# Nanobody design against an Apea-like HEPN domain

The starting design was a 124-residue nanobody (VHH) modelled against an Apea-like HEPN domain-containing protein from Xanthomonadaceae, possibly a single domain of it. All structures and binding outcomes here were computed, not measured. Numbering is sequential along each chain, with no antibody scheme applied.

Target: MNVEHHTALKLLMAFSRIEFALKQIPEFVNGAVGNTPDTQWSAFYVHVRWNIQSQLNQEDKDLLLGTGPNDPPPMKMQVSAQHRIEFVDAPLGNGPEGDRLIDAARRVRNNLVHGGKEHARQQRYPGHDDRLARAAINVMFLAMASHPEVSQLAFYD

Starting nanobody: QVQLVESGGGLVQAGGSLRLSCAASRRTFNILSMAWFRQAPGKEREFVAKIRFLNGITTYGDSVKGRFTISRDNAEYLVYLQMDSLKPEDTAVYYCAARVVGITADEDMVKEYWGQGTQVTVSS

The nanobody sat across the target's helices and the loop ending its chain. In CDR3, M109 nestled among target M13, A14, R17, F141 and F155, while the backbone at A105 and E107 hydrogen-bonded to target K10. L32 in CDR1 lay against target S151, Q152 and F155, and L54 in CDR2 against P148, E149 and Q152. The binder's S33, R52 and R99 converged on target D157.

## 1. L to F at position 32

This CDR1 change ranked worse than the starting design. Leucine had touched target S151, Q152 and F155, with a backbone hydrogen bond to Q152. Phenylalanine lost that bond and the S151 contact, and binder R99 stopped packing against target D157. The ring may have fitted poorly with these particular neighbours.

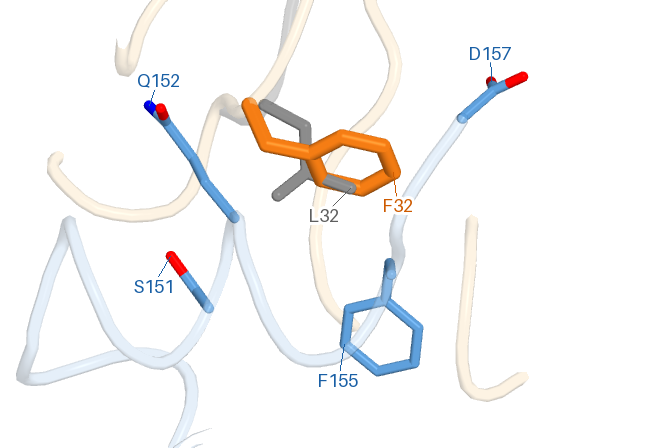
L to F at position 32 beside target S151, Q152, F155 and D157, with the old side chain gray, the new one orange and the target's residues blue. The close-ups each come from a single predicted structure, whose polar contacts are dashed; the text counts only contacts that most of the models share.

## 2. T to I at position 104

Isoleucine at this CDR3 position was expected to hurt. Like threonine, it only grazed target N138 and F141, so the extra hydrophobic bulk found no new packing. The contacts did not explain the decline.

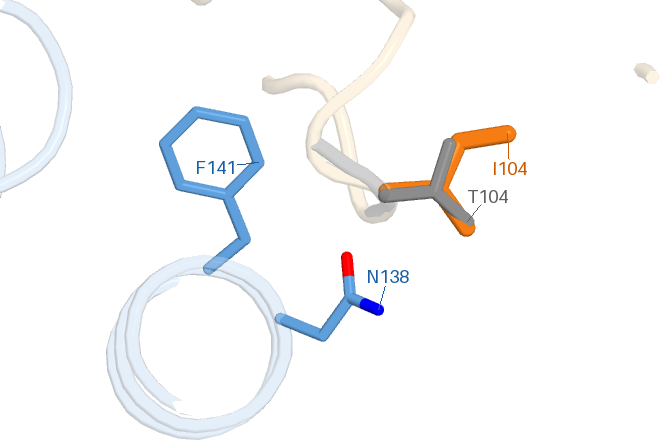
T to I at position 104, with target N138 and F141.

## 3. F to S at position 29, A to P at position 105

The pair ranked far worse, and the complex could not be modelled reliably. F29 in CDR1 had made no steady contact, whereas A105 in CDR3 had touched target R134 and I137 and formed backbone hydrogen bonds to K10 and N138. Proline lacks a backbone NH and restricts the loop, making it a plausible cause, though it was not tested alone.

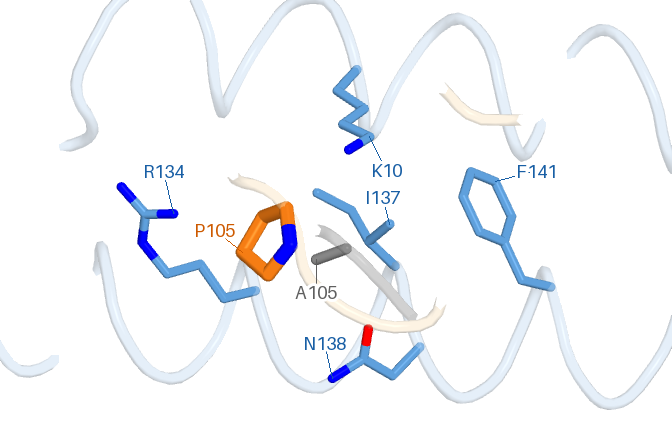
A to P at position 105, with target K10, R134, I137, N138 and F141.

## 4. I to M at position 103

This CDR3 variant ranked about level with the starting design, which stayed the running best. Isoleucine had rested on target L142, and methionine reached A145 instead, apparently an even trade between hydrophobic contacts.

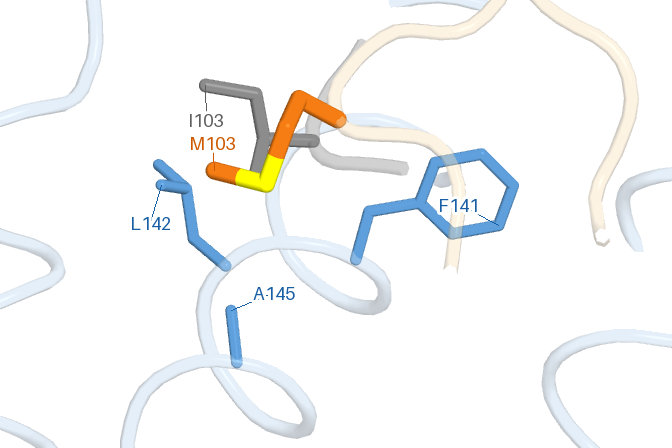
I to M at position 103, with target F141, L142 and A145.

## 5. R to I at position 52, V to Y at position 101

By the model, this variant was much less likely to bind, and its placement was uncertain. R52 in CDR2 had hydrogen-bonded to the backbone of target D157, which an isoleucine side chain cannot do. V101 in CDR3 had fitted against target A145 and F155, where tyrosine may be too large. Either change could have been responsible.

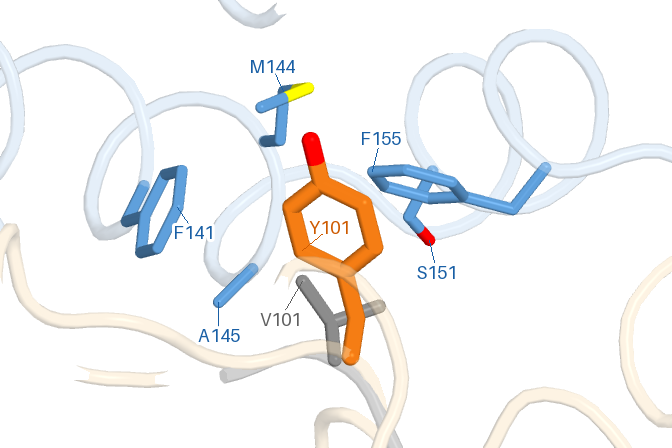
V to Y at position 101, laid onto the earlier design's pose, with target F141, M144, A145, S151 and F155.

## 6. L to F at position 32, L to Y at position 54

The modelled interface improved greatly, and this variant became the running best. In CDR2, Y54 kept leucine's contacts with target P148 and E149, gave up Q152 and added a hydrogen bond to E149. F32 shifted from target Q152 to D157 while still touching S151 and F155. Binder F29 now reached target N51 and Q55, and R52 reached Q152, though R99 lost its packing on D157.

Tyrosine can both cover a proline and donate a hydrogen bond to a glutamate, which suits this spot. Since F32 alone had ranked worse, the gain probably came from Y54 or from the two acting together.

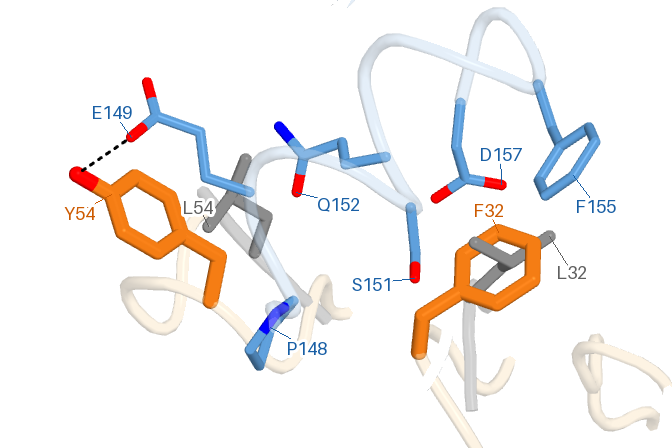
L to F at position 32 and L to Y at position 54, with target P148, E149, S151, Q152, F155 and D157.

## 7. F to S at position 29

Serine in this CDR1 position ranked worse than the running best. The phenylalanine had by now settled against target N51, Q55, L142 and A145, whereas serine only brushed A145. It was probably too short to span that surface.

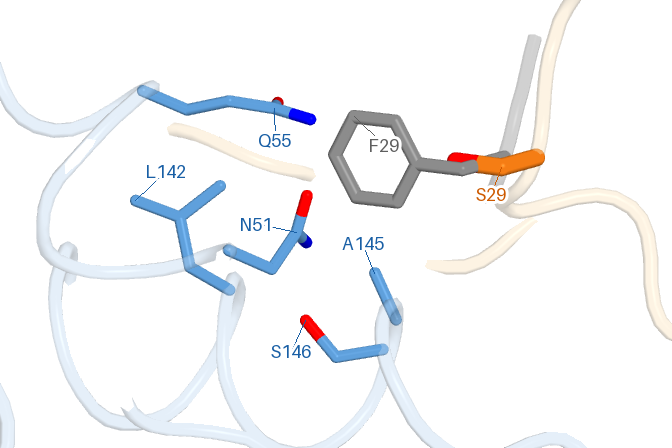
F to S at position 29, with target N51, Q55, L142, A145 and S146.

## 8. A to Y at position 105

This CDR3 change was expected to help and was carried forward. Tyrosine preserved the backbone hydrogen bonds to target K10 and N138 and the contacts with R134 and I137, and it also packed against N138. Binder D106 lost its salt bridge to R134, but broader coverage of the helix seems to have outweighed that.

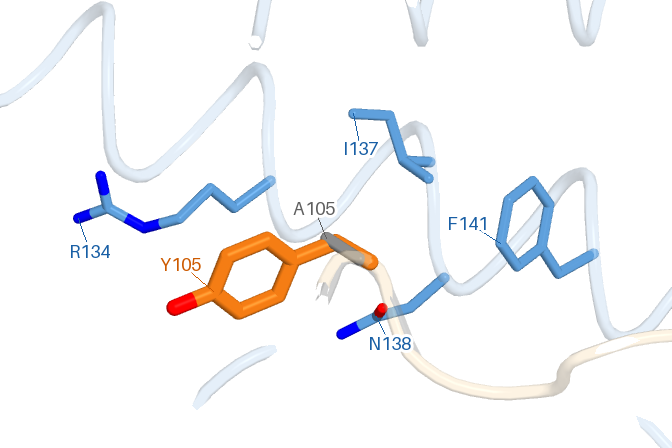
A to Y at position 105, with target R134, I137, N138 and F141.

## 9. Y to T at position 54, V to I at position 110

The variant ranked far worse and yielded no dependable binding geometry. Threonine removed the CDR2 ring that had covered target P148 and hydrogen-bonded to E149. Isoleucine added bulk in CDR3, where V110 had met target F155. Lost reach and crowding were both possible causes and could not be separated.

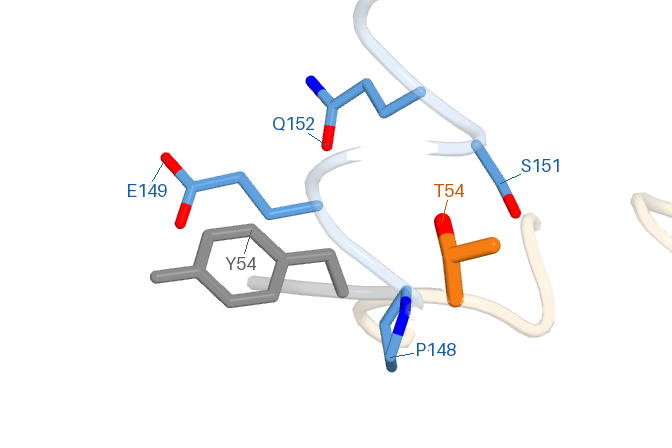
Y to T at position 54, with target P148, E149, S151 and Q152.

## 10. N to G at position 30

Glycine here in CDR1 made the nanobody more likely to bind, by the model, and joined the running best. Asparagine had leaned on target A145, which glycine scarcely reached. The neighbouring F29 gained contact with target S146, while V101 lost F155. Glycine's small size and backbone freedom may have let the loop settle more comfortably.

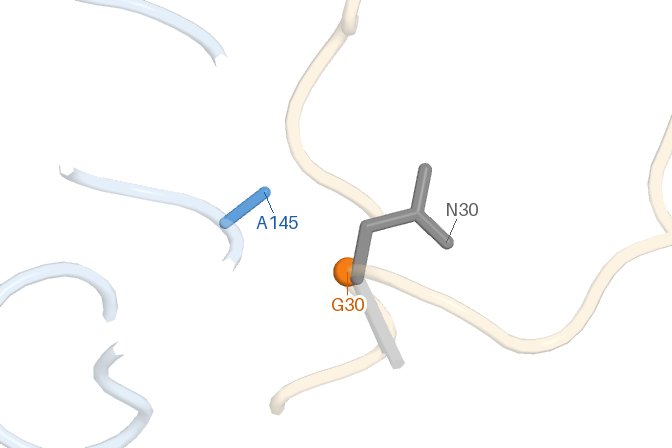
N to G at position 30, with target A145.

## 11. M to R at position 109

The modelled interface deteriorated sharply with this CDR3 change, leaving no trustworthy placement. Methionine had filled a largely hydrophobic pocket lined by target M13, A14, R17, F141, M144 and F155. Arginine would bury a positive charge there, close to R17, which probably explains the result.

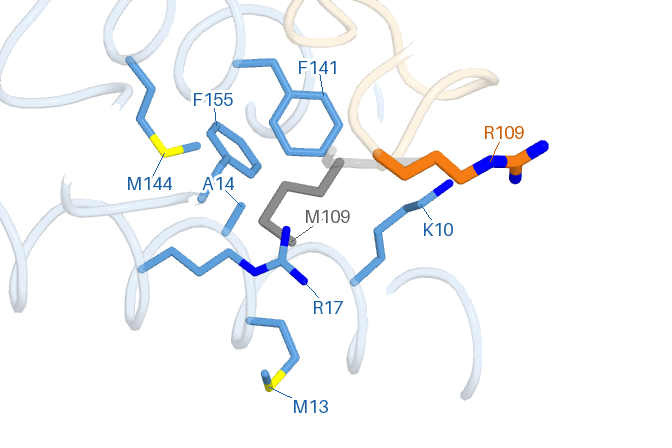
M to R at position 109, with target K10, M13, A14, R17, F141, M144 and F155.

## 12. F to L at position 32, Y to A at position 105

Restoring these starting residues ranked worse. L32 touched only target S151, where phenylalanine had also covered Q152, F155 and D157. A105 kept its backbone hydrogen bonds but no longer packed against target N138. Binder F29 and R52 also lost contacts, and gains at G30, Y54 and V101 did not make up the difference. The result agreed with the earlier benefit of Y105 but did not isolate the role of F32.

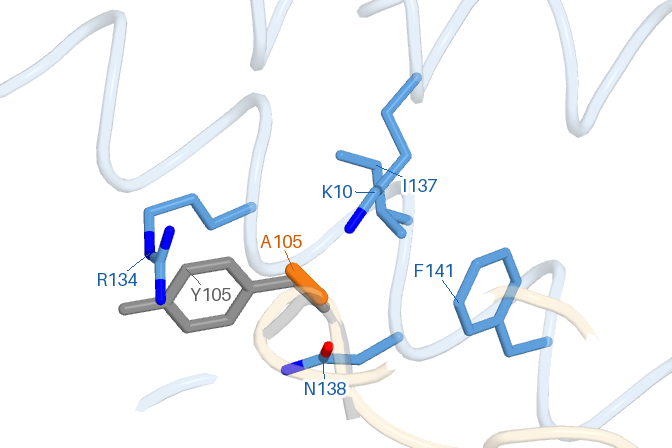
Y to A at position 105, with target K10, R134, I137, N138 and F141.

## 13. R to N at position 52

This CDR2 change was expected to hurt. Arginine had touched target Q152 and held D157 through packing, a salt bridge and a hydrogen bond to its backbone. Asparagine retained only Q152, suggesting that length and positive charge mattered here.

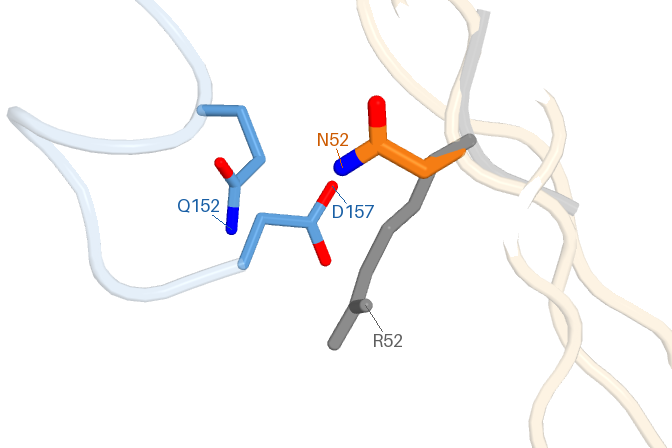
R to N at position 52, with target Q152 and D157.

## 14. T to P at position 104

Proline in this part of CDR3 ranked far worse. It packed against target N138, which threonine had only skimmed, but Y105 and E107 lost their backbone hydrogen bonds to target K10, and Y105 its packing on N138. D106 bonded to K10 instead, and V101 reached target F141. The rigid residue appears to have bent the loop away from its favourable shape.

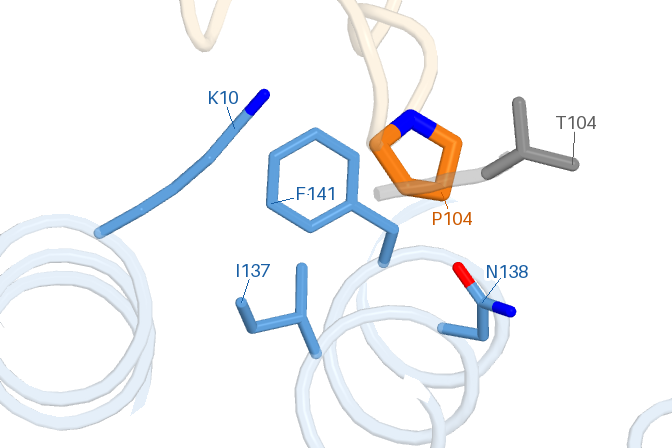
T to P at position 104, with target K10, I137, N138 and F141.

## 15. F to L at position 29, S to D at position 33

These CDR1 changes left the ranking about the same and were not kept. L29 touched target Q55 and A145, where phenylalanine had touched N51, A145 and S146. S33 had hydrogen-bonded to target D157, whereas D33 bonded to Q152 and put a like charge near D157. Binder F32 and R52 lost contacts with D157, while Y54 gained Q152 and V101 regained F155. The new contacts may have offset the repulsion.

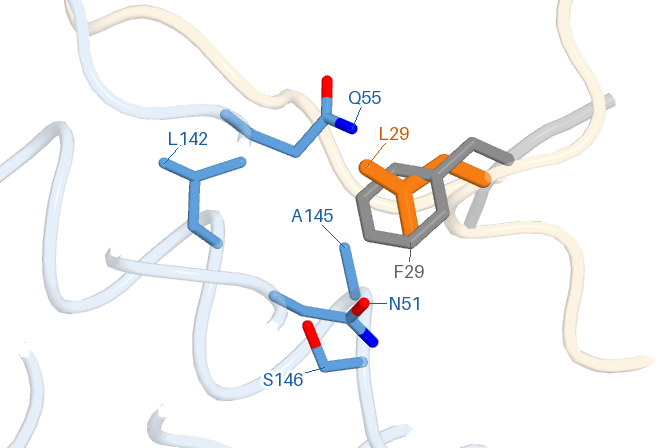
F to L at position 29, with target N51, Q55, L142, A145 and S146.

## 16. R to Y at position 52

By the model, tyrosine at this CDR2 position was less likely to bind. It packed against target Q152 and Y156 and hydrogen-bonded to D157, but could not replace arginine's salt bridge. Binder F32 and S33 also lost D157, and F29 lost N51, despite new contacts from N55, V101 and Y105. As with asparagine, the missing positive charge was a likely cause.

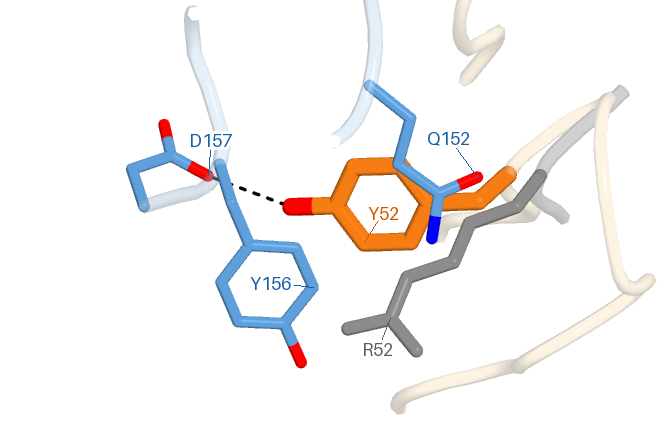
R to Y at position 52, with target Q152, Y156 and D157.

## 17. F to P at position 29, Y to R at position 54

With this pair the modelled interface deteriorated greatly. P29 lost the ring's packing against target N51, A145 and S146, coming only marginally near Q55 and A145. R54 formed a salt bridge to target E149 and touched Q152 and L153, but left P148 uncovered. Binder M109 lost target M144, while V101 regained F155. The salt bridge did not rescue the variant, though neither change could be blamed alone.

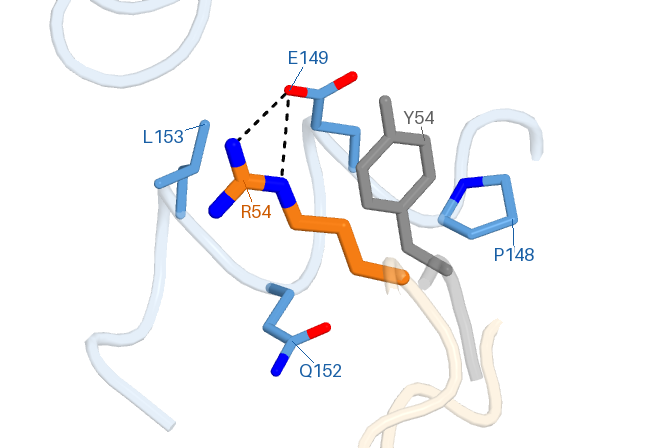
Y to R at position 54, with target P148, E149, Q152 and L153.

## 18. Y to I at position 54

The CDR2 isoleucine variant ranked worse. It touched target E149 and Q152 but lost tyrosine's contact with P148 and hydrogen bond to E149, and binder M109 again lost target M144. Hydrophobic bulk alone seemed a poor substitute for a ring bearing a hydroxyl.

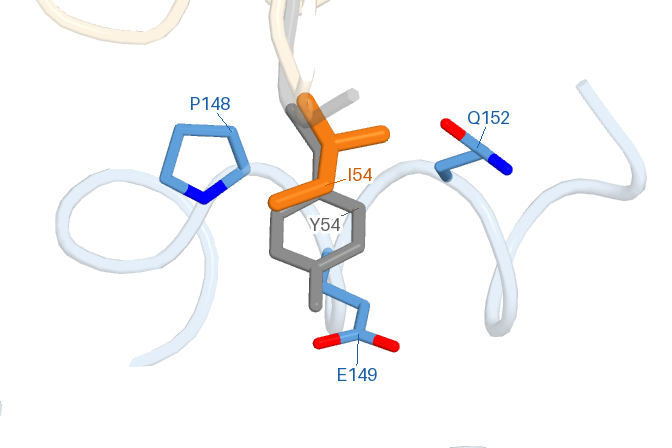
Y to I at position 54, with target P148, E149 and Q152.

## The final design

The best design was variant 10, carrying N to G at position 30, L to F at position 32, L to Y at position 54 and A to Y at position 105. It ranked far better than the start, and its interface was predicted with confidence.

Final nanobody: QVQLVESGGGLVQAGGSLRLSCAASRRTFGIFSMAWFRQAPGKEREFVAKIRFYNGITTYGDSVKGRFTISRDNAEYLVYLQMDSLKPEDTAVYYCAARVVGITYDEDMVKEYWGQGTQVTVSS

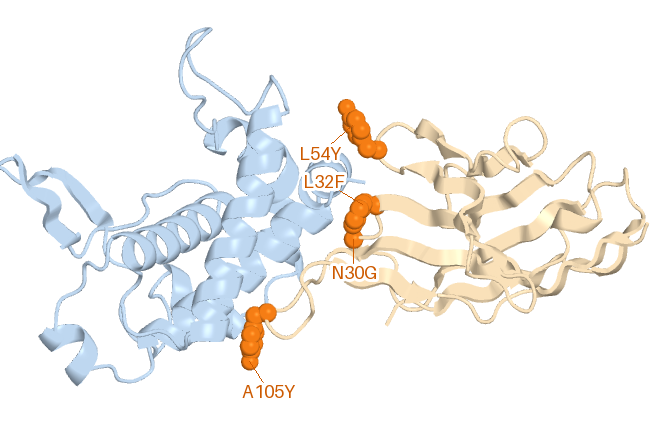
The whole final complex, with the target pale blue, the binder pale orange and the side chains that differ from the start as orange spheres.

## What this target wants from a binder

The predictions favoured a flexible hydrophobic side chain at binder position 109, where methionine filled the pocket around target M13, F141 and F155, with V101, I103 and V110 packing nearby. They also favoured positive charge around target D157. Arginine at position 52 ranked above asparagine and tyrosine, and the binder's K50 and R99 formed salt bridges there too.

Tyrosine was preferred at position 54, against target P148 and E149, and at position 105, along R134, I137 and N138. In CDR1 the model favoured a sizeable hydrophobic residue at 29 and glycine at 30. Phenylalanine at 32 appeared in improved designs only alongside Y54.

The predictions argued against arginine at 109, neutral replacements at 52, serine at 29 and loss of the tyrosine at 54. They also disfavoured proline at 104, and possibly at 105, where the CDR3 backbone formed its hydrogen bonds to target K10 and N138.